Substitutions in a minibinder designed against exo-alpha-sialidase

The target is an exo-alpha-sialidase from a bony vertebrate, an enzyme that removes terminal sialic acids from glycans. The sequence used may represent only part of the protein.

Target sequence: MIDSMASKSHPEALPERTALFQQKNGKTYRIPALIYISDGQTFLAFAEERSTPRDSDAKVLVMRRGSLQNGSLQWSPAQILSSACLPDHRTMNPCPVYERKSKTIYLFFVCILGNITEYHQIATVMTVVSPGRWEEKSQ

The site consists mainly of β-strands and adjoining loops, and an 80-residue minibinder is modelled against it.

Starting binder: VSPDLAELAEQAREQRRAYADADDEDEDEDADGTIEAYLLGPNKLIAVDPRSGRAAWVDADDGYTRRSSTLADAFRELRQ

Co-folded model of the target and the binder:
């Protein structure tokens, strides 16, 4: 809600709610992460896409781009981040960061082999890759 | 000096550690699988994990995802 004349973050105003990653067609979503790209006033939203809510059924990471248009946040179609996929691994726990100087999006995530549960926390921290290709995968 | 990348990597590690510290005791197959988001003003966003109820949020000034135990805590943090 932005019709609060005194302040946009006034606590009494109920903010607009939306389904950012909606469960459907056998897909579920967990572990959201967000960044904001100041150059275009654009949000990027990330999540784990899973075939069930279980950690062992996590599959890929997804992204949506959100832009504010006339007080309403508009989201692109969700896109799978194929460059954050490994054939024998589940990819989980997206941790995006934006470096303004280089205009680079770094995505850190965990690769977990096969069906090993996150409970054992054999985490692999992935080194940064260029973010440009993720946007090319969107519809 | 440019410590920016090292600081960005540390921020990412902190995001991951904070999430791992919030143990999920209820890993139900029937849990809601929809992530909902709330927009506060033109440049603040909160997204809620449907299973744990924890919130990830971002402020345009930081640009990094952050975590709070509940949606209400996220609202409180963003008002600061």
């Amino acid at each position: 809600m932005i019709d609060s004349m005194a302040s946009k973050s006034h606590p009494e105003a109920l903010p607009e709610r939306t389904a950012l990653f909606q469960q459907k067609n056998g897909k579920t979503y967990r572990i959201p992460a967000l960044i904001y790209i100041s150059d275009g006033q654009t949000f990027l939203a990330f999540a784990e896409e899973r075939s069930t809510p279980r950690d062992s059924d996590a599959k890929v990471l997804v992204m949506r781009r959100g832009s504010l248009q006339n007080g309403s946040l508009q989201w692109s179609p969700a896109q799978i981040l194929s460059s954050a996929c490994l054939p024998d691994h589940r990819t989980m726990n997206p941790c995006p960061v934006y470096e303004r100087k280089s205009k680079t999006i770094y995505l850190f995530f965990v690769c977990i082999l096969g069906n090993i549960t996150e409970y054992h926390q054999i985490a692999t921290v992935m080194t940064v890759v260029s973010p440009g290709r993720w946007e090319e995968k969107s519809q | 000096v440019s410590p920016d990348l090292a600081e960005l990597a540390e921020q990412a590690r902190e995001q991951r550690r904070a999430y791992a510290d919030a143990d999920d005791e209820d890993e139900d197959e029937d849990a809601d699988g929809t992530i909902e988001a709330y927009l506060l003003g033109p440049n603040k966003l909160i997204a809620v994990d449907p299973r744990s109820g924890r919130a990830a949020w971002v402020d345009a000034d930081d640009g990094y995802t952050r975590r709070s135990s509940t949606l209400a805590d996220a609202f409180r943090e963003l008002r600061q």

The binder's first strand pairs with the target's Glu16 to Phe21 segment, its next two strands cover the region around target Pro32, Leu34 and Phe43, and its first helix lies against target Cys95, Val97 and Phe108. All structures and outcomes are model predictions, which experiments might not bear out. Each candidate adds substitutions to the running best, initially the starting binder, and is compared with it.

The first candidate is I46E/A60V; predicted target binding is diminished. In a binder loop, Val60 keeps alanine's contact with target Tyr36 and reaches target Phe43, while strand position 46 only grazes target Leu34 with either side chain. Binder Glu36 loses its salt bridge to target Arg17, so a local gain may come at a cost elsewhere. The starting binder is retained.

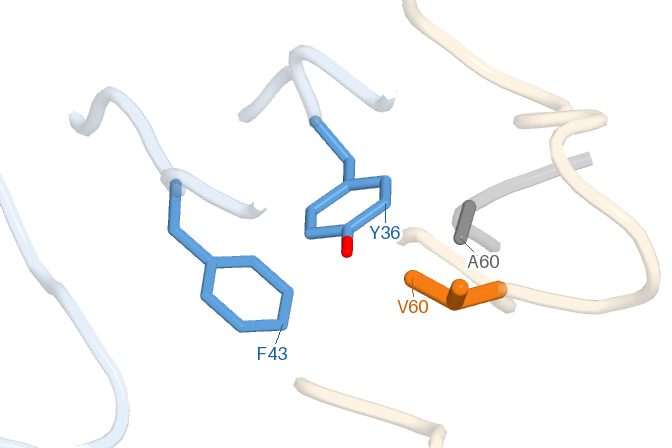
A60V beside target Tyr36 and Phe43, with the old side chain gray, the new one orange and target residues blue. Dashes in these pictures mark polar contacts in a single prediction; some don't hold up in repeat predictions, and the text doesn't count them.

Once L8M/A56T is introduced, the binder is predicted to bind as before, and the pair is set aside. On the first helix, Met8 keeps target Val97 but trades leucine's contacts with target Glu99 and Tyr106 for Cys95. On the third strand, Thr56 adds target Leu34 to its Pro32 contact, while binder Val58 leaves target Ile35. These exchanges may cancel.

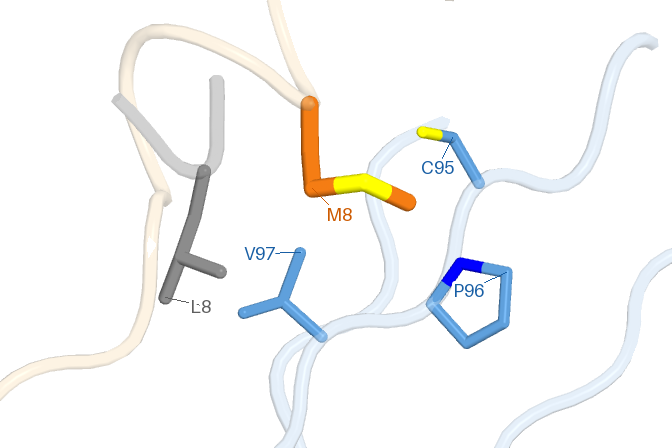
L8M near target Cys95, Pro96 and Val97, with the old binder laid onto the new pose.

For A37N/L39A/L45I, the call is that predicted binding is flat, so the running best stands. Binder Asn37 preserves the backbone hydrogen bond to target Thr18, and Ile45 covers the same hydrophobic patch as leucine: target Leu34, Phe43, Leu73 and Trp75. Binder Ala39 gives up a backbone bond to target Glu16 and packing on Leu73, suggesting that this end of the strand is dispensable.

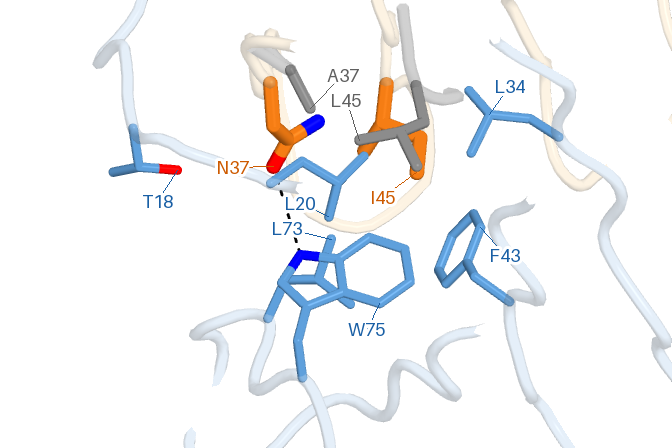
L45I and A37N with target Thr18, Leu20, Leu34, Phe43, Leu73 and Trp75.

For the Y19W/G63L variant, predicted affinity improves, and it becomes the running best. Both positions lie in binder loops. Gly63 scarcely met the target, whereas Leu63 packs against target Arg100 and forms a backbone hydrogen bond with target Tyr98. Trp19 loses tyrosine's contact with target Ile31 and only brushes Asn93. The new loop contacts may help, but the two substitutions cannot be separated here.

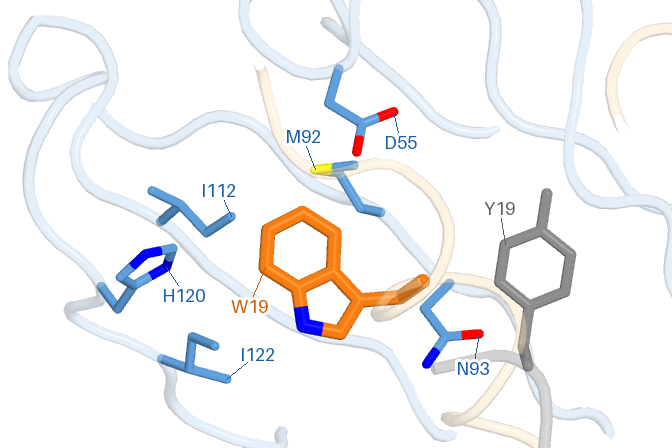
Y19W near target Asp55, Met92 and Asn93, with the old binder laid onto the new pose.

Put simply, A9S/N43S is predicted to leave the binder sticking just as before, and is not kept. Helix residue Ser9 still rests on target Phe108, and loop residue Ser43 on target Tyr36. A small polar side chain appears adequate for both contacts.

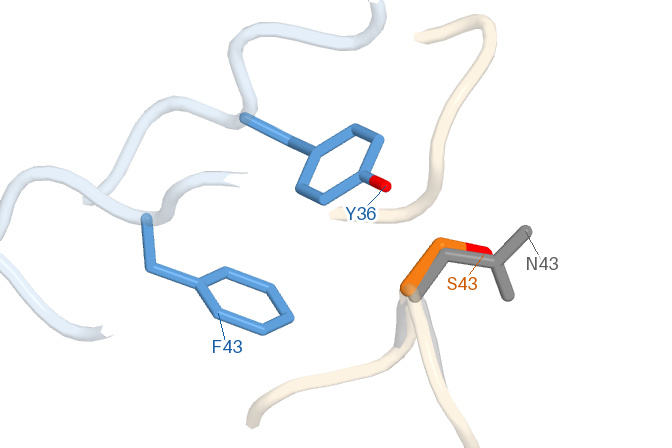
N43S beside target Tyr36 and Phe43.

The next candidate is N43D/V58A/D62T; predicted binding is preserved, and the running best is unchanged. Binder Asp43 stays on target Tyr36, and Thr62, like the aspartate it replaces, remains peripheral. On the third strand, the shorter Ala58 loses target Phe43 but holds Leu34 and Ile35, which may suffice.

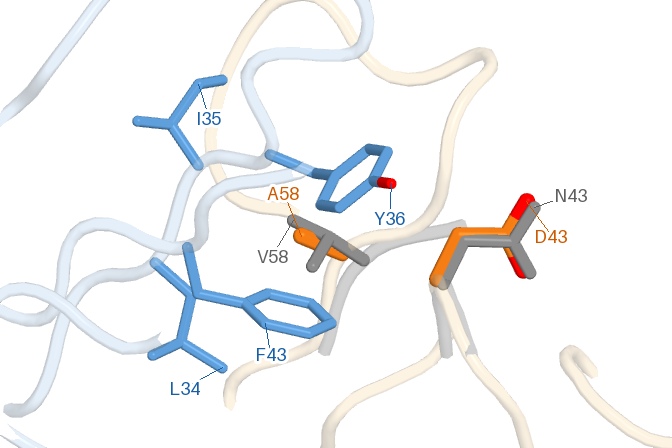
V58A and N43D with target Leu34, Ile35, Tyr36 and Phe43.

With A12R/R51W in place, the binder is expected to bind about as tightly, and neither substitution is kept. Helix position 12 moves from target Phe108 to Cys95. In a binder loop, Trp51 removes a positive charge beside target Arg30, still packs against it, and reaches target Pro53. Relieving that repulsion would seem useful, yet the pair brings no net benefit.

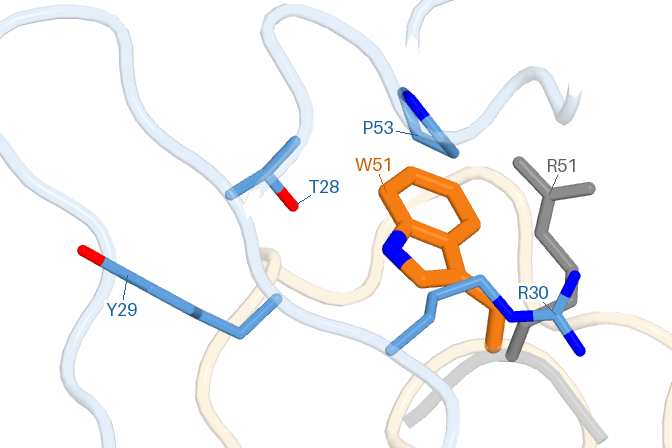
R51W with target Thr28, Tyr29, Arg30 and Pro53.

The prediction for G33S/L63G is that binding stays level, so it is not carried forward. Loop residue Ser33 keeps glycine's backbone bonds to target Gln23 and Tyr29 and adds packing on Thr28 and Pro53. Binder Gly63 loses steady contact with the target. Either the effects offset each other or Leu63 matters less than its contacts suggest.

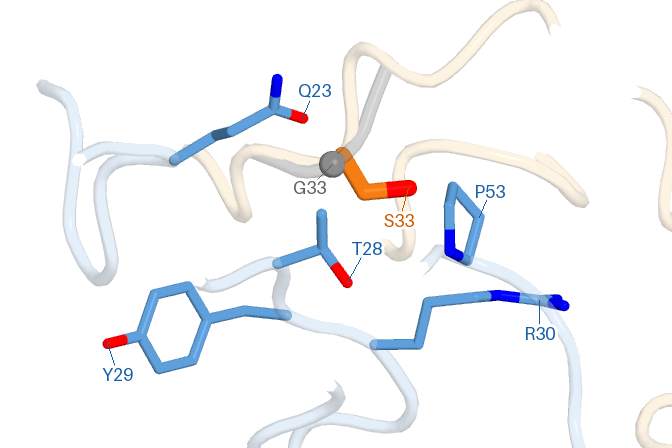
G33S with target Gln23, Thr28, Tyr29, Arg30 and Pro53.

For A37D/L63M/Y64L, predicted affinity declines steeply, and the candidate is discarded. It yields no reliable pose, so only the former contacts can be read. Binder Ala37 paired with target Thr18 and packed on Leu20, Leu63 met target Tyr98 and Arg100, and Tyr64 lightly touched the surface around target Pro96. Since asparagine was tolerated at 37, a charge beside target Leu20 is a plausible cause, though the loop substitutions may contribute.

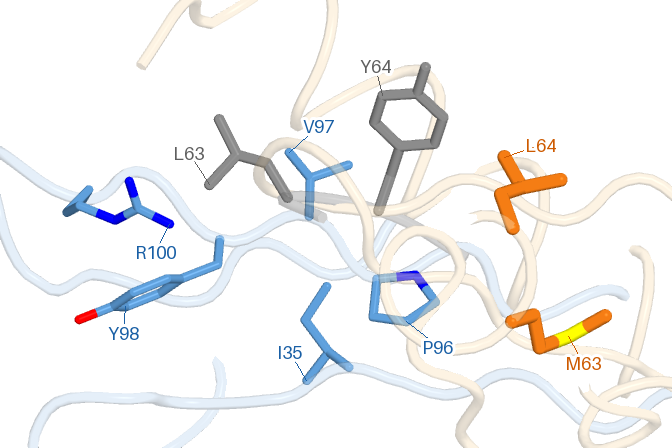
Y64L and L63M laid onto the earlier design's pose, near target Ile35, Pro96, Val97, Tyr98 and Arg100.

N43R/A60R/T65Y makes the binder stick less tightly in the model, and is rejected. Among these binder loop residues, Arg43 remains on target Tyr36, but Arg60 loses the contact that alanine made there. Tyr65 exchanges threonine's hydrogen bond to the target Leu34 backbone for packing on Cys95, Pro96 and Val97 and a backbone bond to Pro96. A poor fit at 60 could outweigh these additions.

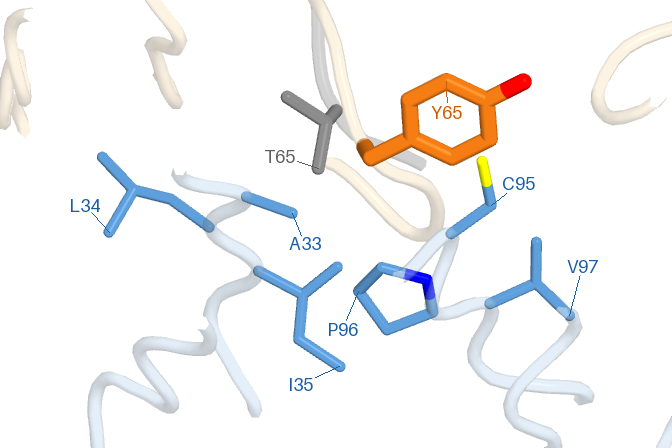
T65Y with target Ala33, Leu34, Ile35, Cys95, Pro96 and Val97.

Another candidate is Q15E/I35D; predicted binding is greatly diminished, and it is dropped. No dependable pose emerges. Helix residue Gln15 had rested on target Cys95. On the binder's first strand, Ile35 had formed backbone bonds with target Leu20 and Phe21 while packing among them and Tyr29, Arg30 and Pro32. Burying a carboxylate in this largely nonpolar pocket is probably costly.

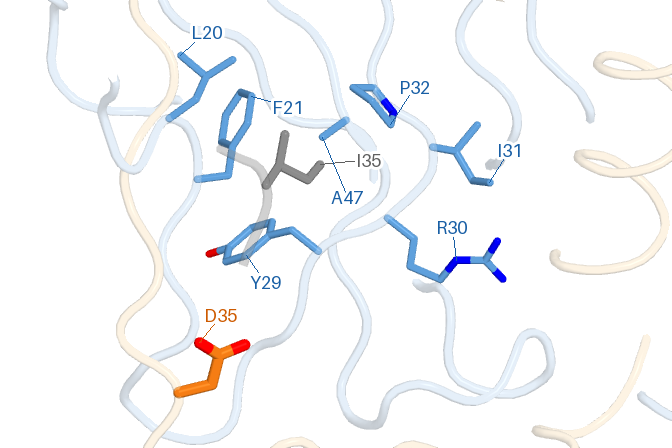
I35D laid onto the earlier design's pose, among target Leu20, Phe21, Tyr29, Arg30 and Pro32.

Once A31E/I35E/D59A is introduced, the binder is predicted to bind far more loosely, and the running best stays. Again the model cannot place it with confidence. Binder loop residues Ala31 and Asp59 had only marginal contacts, so suspicion falls on position 35. Both candidates with an acid there fare very poorly, although neither isolates that substitution.

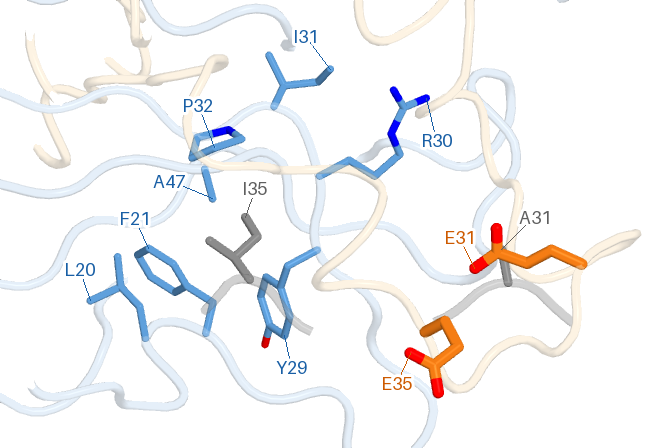
I35E and A31E laid onto the earlier design's pose, with target Leu20, Phe21, Tyr29, Arg30 and Pro32.

The call for W19Y/N43G/L63G is flat predicted binding, and it is not adopted. Binder Tyr19 regains target Ile31, Gly43 largely withdraws from target Tyr36, and Gly63 this time keeps the backbone bond to target Tyr98, which therefore does not require leucine. Both earlier accepted substitutions are reversed without a clear penalty, leaving the source of their gain uncertain.

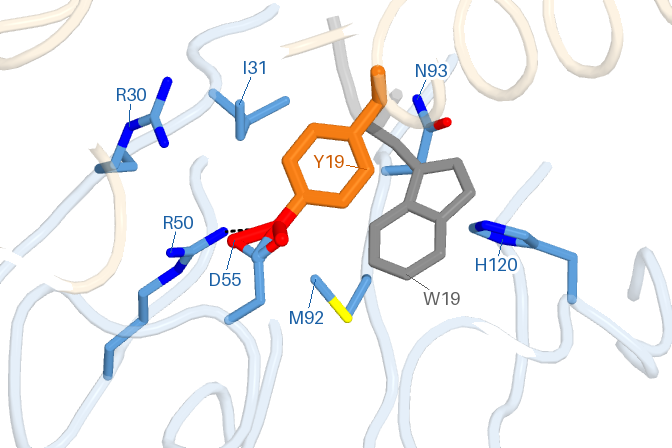
W19Y near target Arg30, Ile31, Asp55, Met92 and Asn93.

For the L5I/D49E variant, predicted affinity holds steady, and the running best remains. Helix residue Ile5 keeps target Tyr106 and trades Met126 for Val97, Glu99 and Phe108. On the second strand, Glu49 preserves aspartate's salt bridge to target Arg30, hydrogen bond to the Ile31 backbone and packing on Pro32. Either acid appears to suit this position.

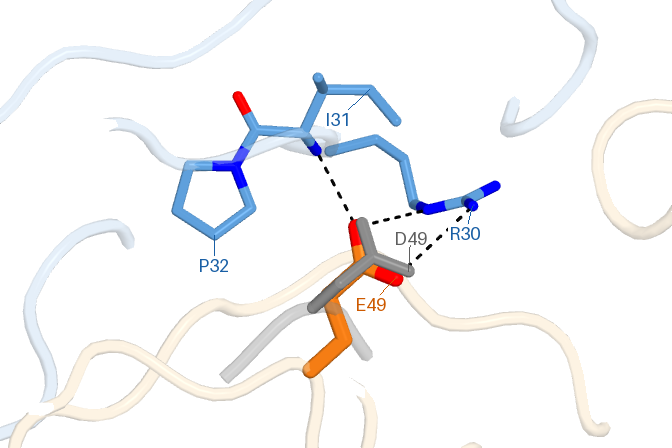
D49E with target Arg30, Ile31 and Pro32.

In short, E27V/A60L is expected to make the binder stick less tightly, and is not retained. Loop residue Val27 reaches target Pro53, where glutamate had no stable contact, and binder Leu60 stays on target Tyr36. These contacts do not explain the decline. However, valine, arginine and leucine at 60 each accompany a predicted loss, suggesting that alanine fits best, although other substitutions are always present.

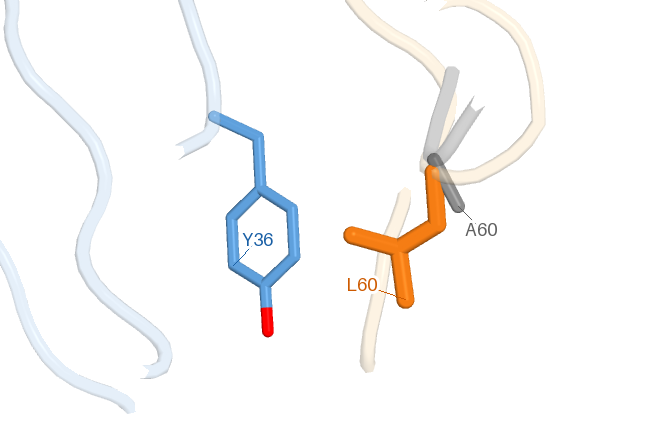
A60L beside target Tyr36.

The next candidate is K44D/R67Y; modelled binding is preserved, and the pair is left out. Binder strand position 44 only skims target Phe43 with either charge. On the fourth strand, Tyr67 maintains arginine's hydrogen bond to the target Pro32 backbone, so neither positive charge appears essential.

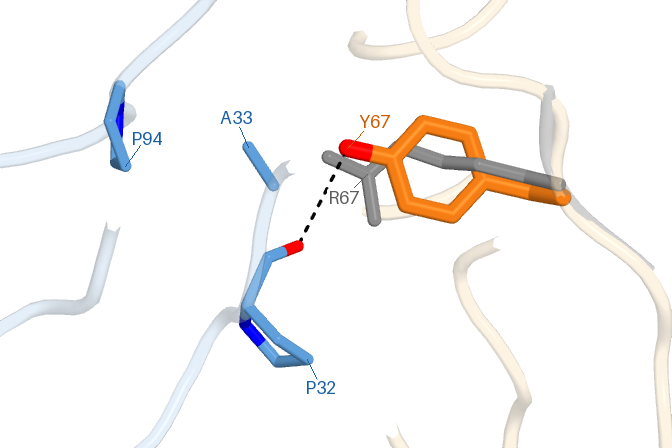
R67Y with target Pro32, Ala33 and Pro94.

With A9I/Q15H/G33V introduced, the binder is predicted to bind as before, leaving the running best in place. On the helix, Ile9 still meets target Phe108, while His15 loses glutamine's contact with target Cys95. Binder Val33 forfeits the backbone bonds to target Gln23 and Tyr29, at surprisingly little net cost. The tolerance at 15 also points toward position 35 in the Q15E/I35D result.

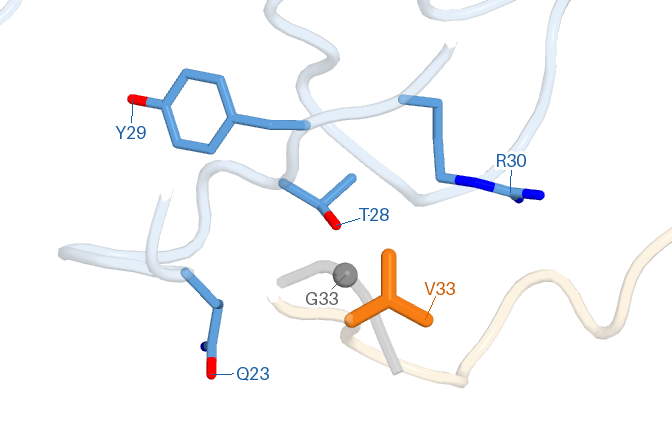
G33V with target Gln23, Thr28, Tyr29 and Arg30.

For D21P/G33S/T34S, the computed call is that binding is up, and it becomes the running best. All three sit in a binder loop. Asp21 had no lasting contact, whereas Pro21 packs on target Asp55, Met92 and Tyr119 and may stiffen the loop. Ser33 keeps its backbone bond to target Tyr29, loses that to Gln23, and adds packing on Thr28. Ser34 retains its hydrogen bond to the target Gln23 backbone but sheds threonine's packing on Ala19 and Gln22. The proline is an attractive explanation, though it is never tested alone.

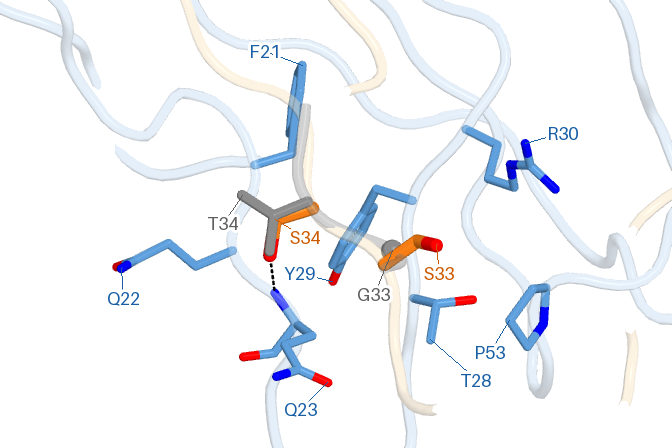
G33S and T34S with target Phe21, Gln22, Gln23, Thr28, Tyr29, Arg30 and Pro53.

The best design overall carries Y19W/D21P/G33S/T34S/G63L. It is predicted to bind far better than the starting binder, with a confidently modelled interface in which binder Trp19 now packs on target Ile31 and Pro32.

Final binder: VSPDLAELAEQAREQRRAWAPADDEDEDEDADSSIEAYLLGPNKLIAVDPRSGRAAWVDADDLYTRRSSTLADAFRELRQ

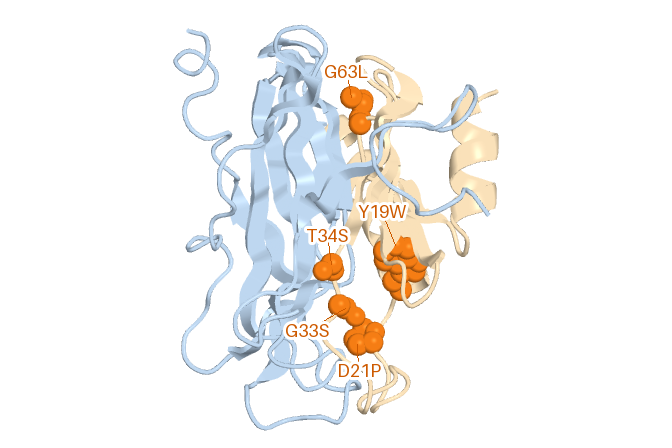
The whole final complex, with the target pale blue, the binder pale orange and side chains that differ from the start as orange spheres.

The predictions favor a binder strand paired with target Thr18 to Phe21, with hydrophobic Ile35 in the pocket beside target Leu20, Phe21, Tyr29 and Pro32, and a small, uncharged residue at 37. They support leucine or isoleucine at binder position 45 over target Leu34, Phe43 and Trp75, an acid at 49 facing target Arg30, and alanine at 60 against target Tyr36. The predicted gains come from sets of loop substitutions: Trp19 with Leu63, and Pro21 with serines at 33 and 34. The binder's first helix and position 43 accept varied side chains. The predictions argue against acids at binder position 35 and, more tentatively, against aspartate at 37 and larger side chains at 60.